Q: What surface of the target does this nanobody cover?

A: It covers a patch of strands, loops and helix on 8-oxo-dGTP diphosphatase from Bacteroidota, where acidic, basic and hydrophobic side chains lie close together.

Q: Here are the sequences, each numbered sequentially, without an antibody numbering scheme.

Target: MLYVTCALIIHQEKILICQRSEKMKLPLKWEFPGGKIEAGESKKDCLIREIKEELHLDIEVNEPLQMVEHHYIDFSLQLFPFVCTVIAGELTPQEHAQAIWVSRQQLMNYDWAEADIPIVKEFLSGNIIKD

Starting binder: DVQLVESGGGLVQAGGSLRLSCAASGFTLSDYYMYWGRQAPGKGREWVSDINKNDGRTYYASSVKGRFTISRDNAKNTLYLQMNNLKPEDTALYYCVKSDGLGRFSNSVWGQGTQVTVSS

Computed backbone of the complex, before any changes:
Amino acid sequence: MLYVTCALIIHQEKILICQRSEKMKLPLKWEFPGGKIEAGESKKDCLIREIKEELHLDIEVNEPLQMVEHHYIDFSLQLFPFVCTVIAGELTPQEHAQAIWVSRQQLMNYDWAEADIPIVKEFLSGNIIKD
Amino acid sequence: DVQLVESGGGLVQAGGSLRLSCAASGFTLSDYYMYWGRQAPGKGREWVSDINKNDGRTYYASSVKGRFTISRDNAKNTLYLQMNNLKPEDTALYYCVKSDGLGRFSNSVWGQGTQVTVSS
Repeated sequence: MLYVTCALIIHQEKILICQRSEKMKLPLKWEFPGGKIEAGESKKDCLIREIKEELHLDIEVNEPLQMVEHHYIDFSLQLFPFVCTVIAGELTPQEHAQAIWVSRQQLMNYDWAEADIPIVKEFLSGNIIKD
Repeated sequence: DVQLVESGGGLVQAGGSLRLSCAASGFTLSDYYMYWGRQAPGKGREWVSDINKNDGRTYYASSVKGRFTISRDNAKNTLYLQMNNLKPEDTALYYCVKSDGLGRFSNSVWGQGTQVTVSS
């Protein structure tokens, strides 16, 4: 069982989405960026660290979304999503094939990793506007 | 066996300098995403600086930008962090980290760390 945080990063009413590289598990699928929680690390601290590592963005971690437990054929994960906003930094993807800002209307147009689909649906149904 | 051995820490007065080294073995350092992290007492792990393995561009946390310089010596399989104008808030255990670059499911190897203590 993997324990993974992910960030639904909002900036100017657009959402950051990331495409997994060809060498990764679930190749070329779209996901919210994040990472595995290290021993003794809170979910929020993990997320701040991983987003800096992967994208060089400084983020504020805001409200959590519903945890998703998903069982792939060869691994299982608990995915802990958080709504986030950008404080500073210039988007510089280090590992992903691409990282782009998209509108709410476009979110369902992407080939999401299966675990991320409930997160996309919750965000769209929740109409998260501020903050 | 993959190993990361940090050295060069110590006690230094505010305004001083230290150069940290991370000797890598069991892999070729330039093939992986490498960074320096730190953990201050009572705080979480913080990303400090990295060097892009493909183009060699360097990136820094805002708290250290202009004072710290990351570099690597591929012949020695070693990563460096030059720390200038040290401040008490830089006091931390400094780690070298190797990431396999597999996104949010990546595995990381952390060194044991080298202690940096900056007195006021």

What are the comparisons based on?

A: Every structure and outcome is predicted from a modelled interface, not measured. Each candidate is compared with the parent sequence, the best design so far.

Q: What does G101S do in the binder's CDR3?

A: G101 only grazes target K23, M24 and E95. The candidate scores far below the parent sequence, so glycine stays. No reliable binding pose emerges, leaving no contacts to explain the drop; the loop may need glycine's flexibility or small size.

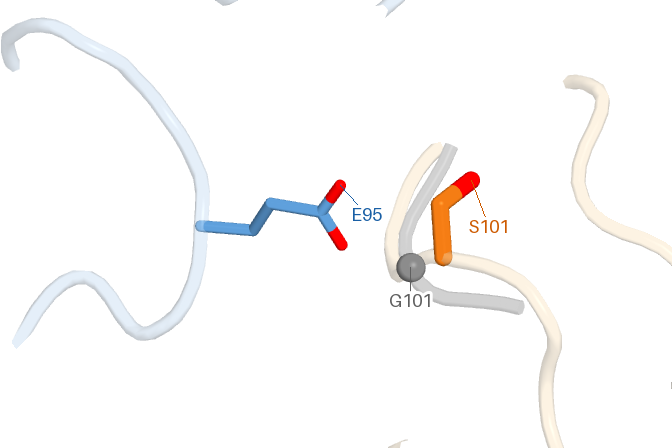
G101S near target E95, with the old side chain gray, the new one orange and target residues blue. Only one of the repeated predictions is pictured each time, with dashes for its possible hydrogen bonds; the description keeps to bonds found in a majority of the models.

Q: What about L102D+F105Y, also in CDR3?

A: L102 rests against target K23 and M24, and F105 against target V4, R20, F75 and L77. The modelled interface improves, and this becomes the parent sequence. D102 forms salt bridges with target R20 and K25, plus hydrogen bonds involving backbone, while Y105 keeps the ring's packing. Binder S99 and S106 gain hydrogen bonds to target E95. Matching an acid to a basic patch plausibly helps, though neither change is tested alone.

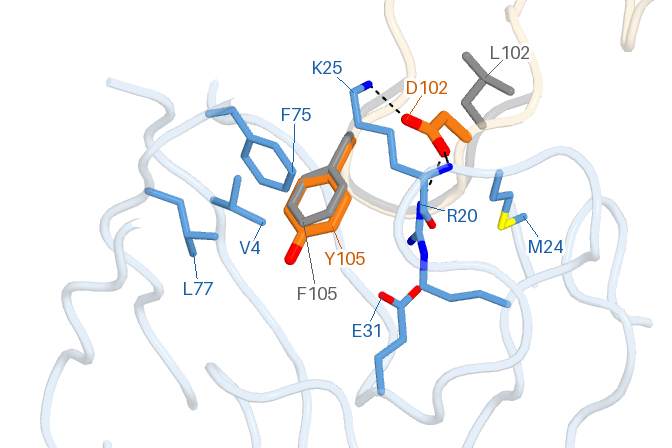
L102D+F105Y with target V4, R20, M24, K25, F75 and L77.

Q: How does S99R fare?

A: S99, in CDR3, hydrogen-bonds to target E95. This candidate is expected to be a stronger binder and is carried forward. R99 makes salt bridges with target E50, E53, E54 and E95. A positive charge in this acidic cluster probably outweighs repulsion from nearby target R49.

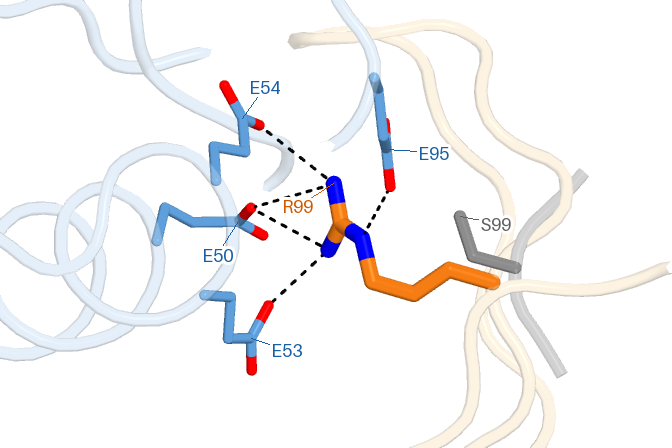
S99R with target E50, E53, E54 and E95.

Q: And D50A, in CDR2?

A: D50 hydrogen-bonds to target H56. The candidate scores below the parent sequence and is dropped. Alanine makes no lasting contact. Binder Y33 picks up hydrogen bonds to target H56 and the E53 backbone but loses its packing on E95, an exchange that apparently fails to compensate.

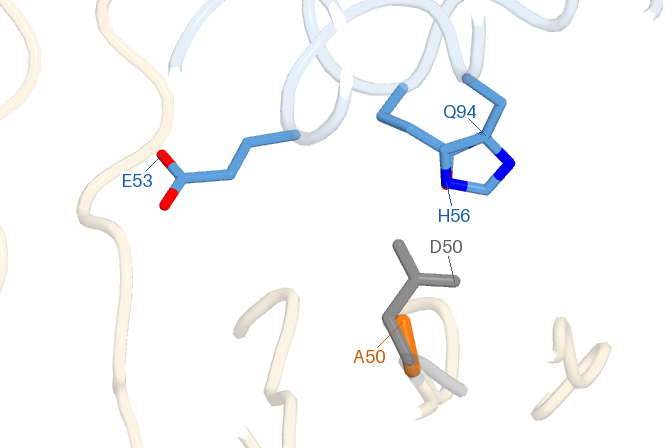
D50A with target E53, H56 and Q94.

Q: What happens with N107K?

A: N107, in CDR3, hydrogen-bonds to target K36. The candidate scores about level, so the parent sequence stands. K107 merely brushes K36, while binder R45 gains packing against target R49. The lost hydrogen bond seems to matter little.

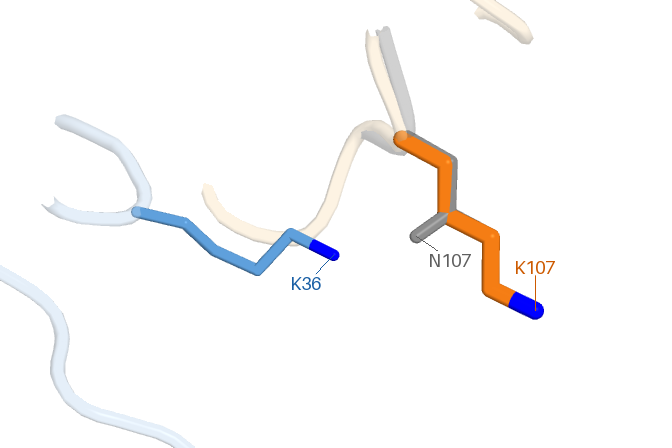
N107K beside target K36.

Q: What does R99G do?

A: R99 pairs with the target's glutamate cluster. The modelled interface deteriorates sharply, and arginine stays. Glycine scarcely reaches target E95, the salt bridges vanish, and binder S106 loses its hydrogen bond to E95. Lost charge pairing is the likely cause, perhaps compounded by a looser loop.

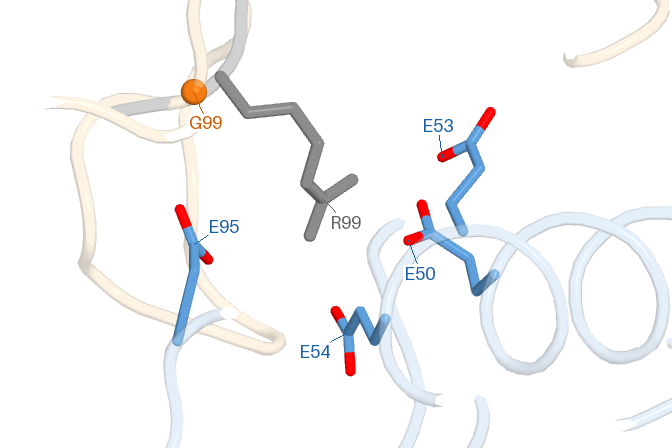
R99G with target E50, E53, E54 and E95.

Q: How about Y59Q+R104M?

A: Y59, in CDR2, lies against target H56 and T92. R104, in CDR3, contacts target V4, E31, G34 and L79, forms salt bridges with E31 and D116, and hydrogen-bonds to the F32 backbone. Predicted binding is essentially unchanged, and neither change is kept. Q59 still touches H56. M104 still contacts V4, E31 and G34, and its backbone hydrogen-bonds to E31. Filling this space may matter more than charge, although the paired changes could mask each other.

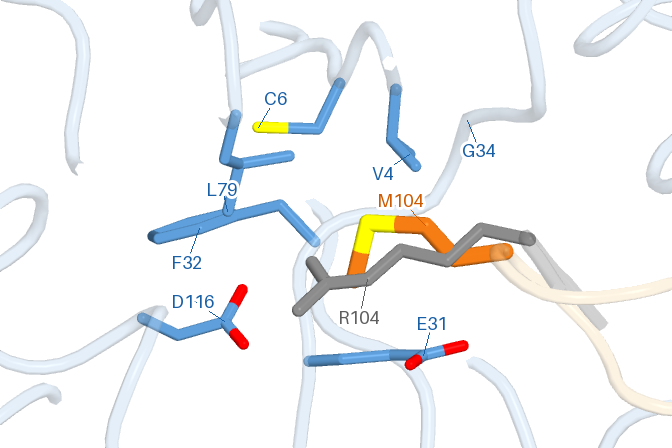
R104M with target V4, E31, F32, G34, L79 and D116.

Q: What comes of S108H?

A: S108, late in CDR3, has only a faint contact with target E38. The candidate scores above the parent sequence and replaces it. H108 hydrogen-bonds to R49 and E53 on the target helix, and binder R99 now also packs against E53. The longer side chain, able to donate and accept hydrogen bonds, seems to reach partners that serine cannot.

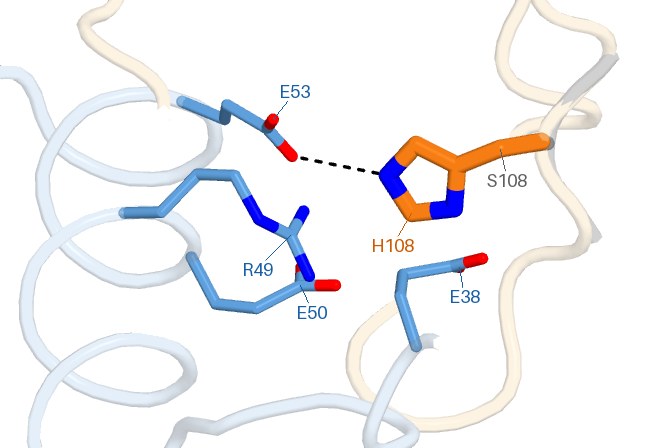
S108H with target E38, R49, E50 and E53.

Q: And S106A, in the same loop?

A: S106 hydrogen-bonds to target E95. The modelled interface holds about steady, and serine is retained. Alanine only skims target K36 and E95, suggesting that the hydroxyl is dispensable, perhaps because other binder residues also engage E95.

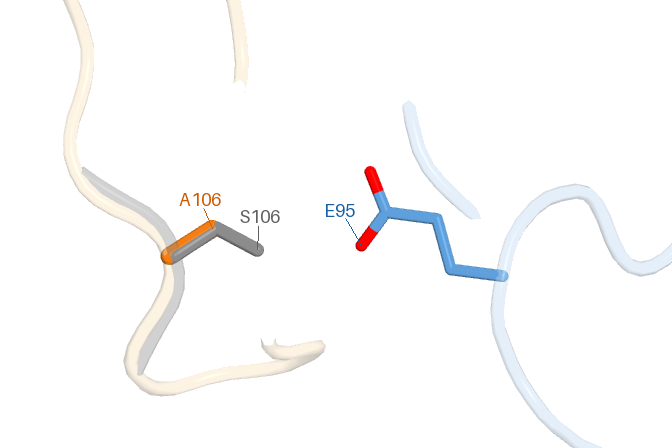
S106A beside target E95.

Q: What about D102H+H108Y?

A: D102 pairs with target R20 and K25 and rests on M24, while H108 bonds to target R49 and E53. This candidate is expected to be a much weaker binder and is discarded. H102 keeps only its backbone hydrogen bond to R20, and Y108 bonds to target E50 instead. Binder R104 also loses its backbone bond to target K36. Losing the salt bridges probably hurts, but the blame cannot be divided between the changes.

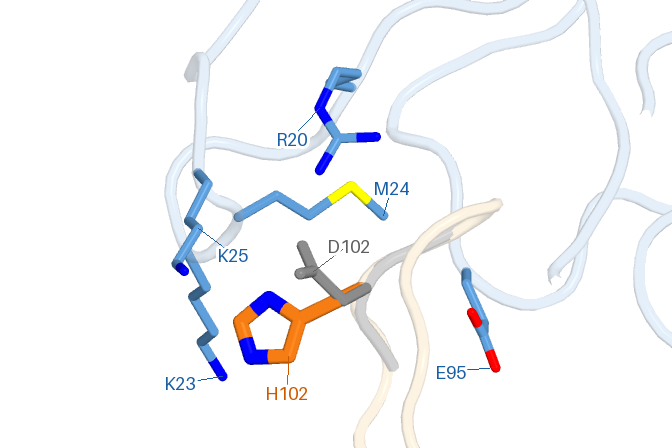
D102H with target R20, K23, M24, K25 and E95.

Q: How does Y105V fare?

A: Y105 now sits against target V4, R20, K25 and F75. The modelled interface deteriorates, so tyrosine stays. Valine gives up those contacts and touches only target L2. A short, branched side chain probably cannot span the surface that an aromatic ring covers.

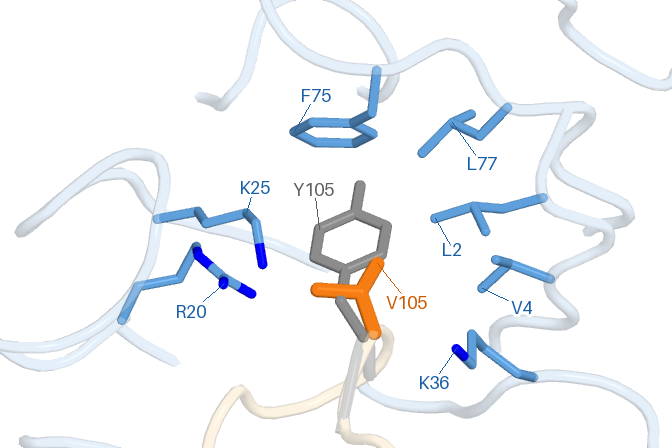
Y105V with target L2, V4, R20, K25 and F75.

Q: What does G103S do?

A: The backbone of G103, in CDR3, hydrogen-bonds to target E95. Serine scores below the parent sequence and is not adopted. It keeps that bond and adds others to target E54 and the backbones of G34 and K36. However, binder D102 loses its salt bridge to target K25 and its backbone bond to R20, and binder R104 ends up near the like-charged R20. The added side chain seems to gain contacts at its neighbours' expense.

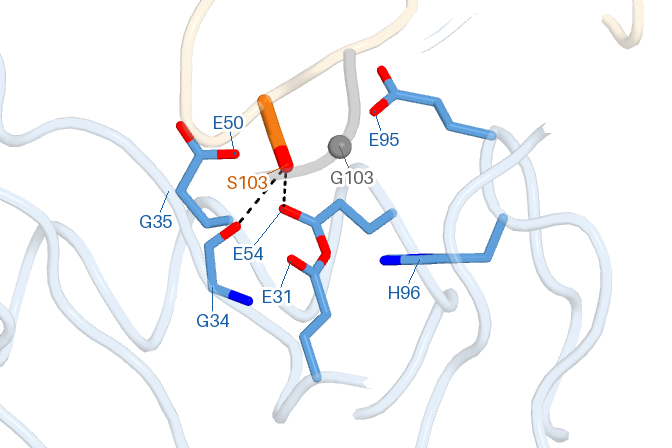
G103S with target E31, G34, E54 and E95.

Q: What happens with R99N?

A: R99 forms salt bridges across the target's acidic cluster and packs against E53. A weaker binder is predicted, and the parent sequence stands. N99 hydrogen-bonds to target E53 and E95, while binder H108 loses its bond to target R49. Neutral hydrogen bonds appear to be an incomplete substitute for charge pairing.

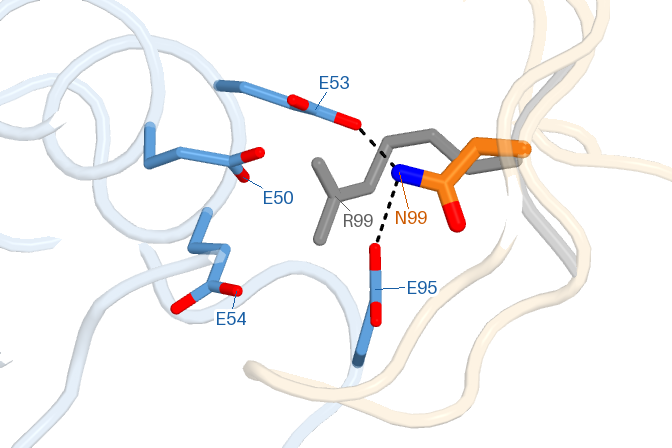
R99N with target E50, E53, E54 and E95.

Q: And R99Y?

A: This replaces the same arginine among the target glutamates. The candidate scores far below the parent sequence and is set aside. Y99 hydrogen-bonds to target E50 and E53 and lies against E53, E54 and E95, and binder H108 again loses its bond to target R49. A bulky, neutral ring probably covers these acids without balancing their charge.

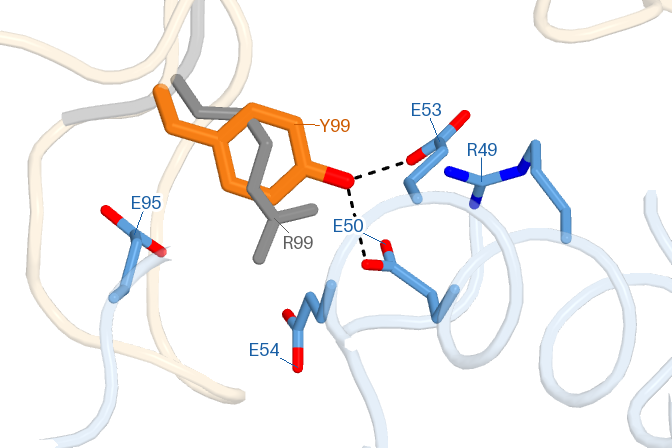
R99Y with target R49, E50, E53, E54 and E95.

Q: How about R99K?

A: Again the starting contacts are arginine's salt bridges and its packing on target E53. Lysine scores on a par with the parent sequence, which keeps R99. K99 preserves those contacts, and the backbone of binder D102 gains a hydrogen bond to target E95. A long, positive side chain seems to be what counts.

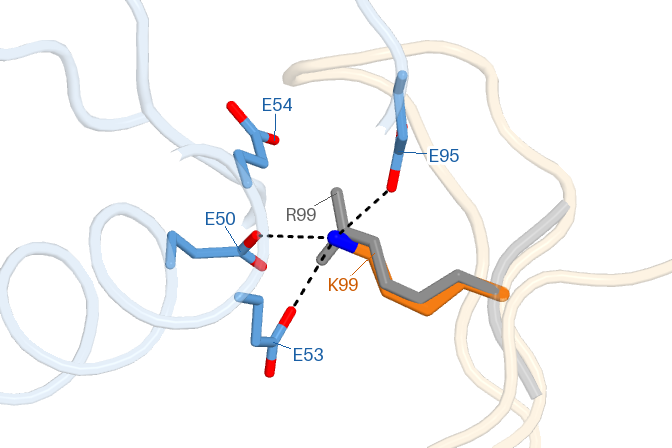
R99K with target E50, E53, E54 and E95.

Q: What comes of Y35E+R99E?

A: Y35, in CDR1, packs against and hydrogen-bonds to target E53, part of the cluster that binder R99 engages. The modelled interface deteriorates, and both changes are dropped. Binder E35 still touches E53, now acid against acid, and binder E99 faces like charges throughout the cluster. Repulsion is the likely cost, though neither change is isolated. The contacts do not explain why the drop is milder than with glycine or tyrosine at 99.

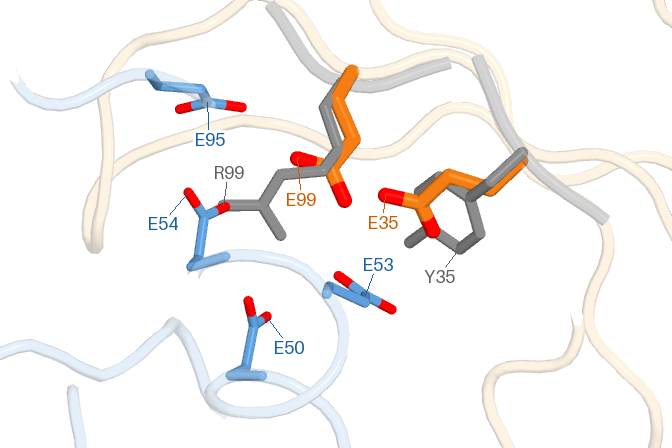
Y35E+R99E with target E50, E53, E54 and E95.

Q: Which design is best overall?

A: The one carrying S99R+L102D+F105Y+S108H. It scores far above the start, and its interface is predicted with confidence.

Final binder: DVQLVESGGGLVQAGGSLRLSCAASGFTLSDYYMYWGRQAPGKGREWVSDINKNDGRTYYASSVKGRFTISRDNAKNTLYLQMNNLKPEDTALYYCVKRDGDGRYSNHVWGQGTQVTVSS

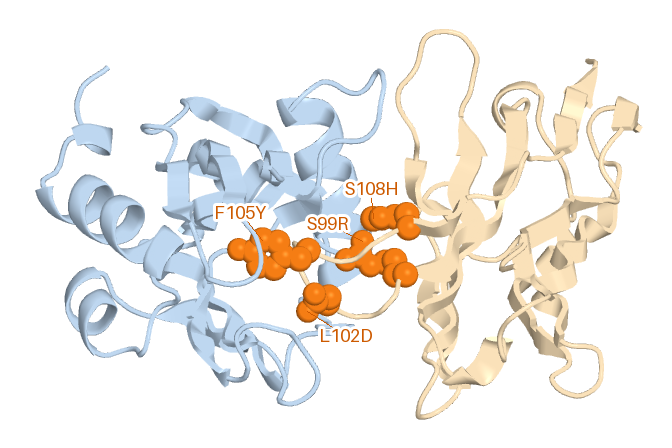
The final complex, with the target pale blue, the binder pale orange and side chains that differ from the start as orange spheres.

Q: So what does this target want from a binder?

A: The predictions favor a CDR3 that matches charge locally. At binder position 99, that means arginine or lysine facing target E50, E53, E54 and E95. At 102, aspartate suits target R20 and K25, though that evidence comes only from paired changes. They also favor an aromatic ring at 105 against target V4 and F75, histidine at 108 reaching target R49 and E53, and, in CDR2, D50 bonding to target H56.

Binder positions 59, 104, 106 and 107 tolerate the changes tried. The predictions argue against neutral or acidic residues at 99, shrinking the side chains at 50 or 105, and putting serine in place of glycine at 101 or 103, even where it adds hydrogen bonds.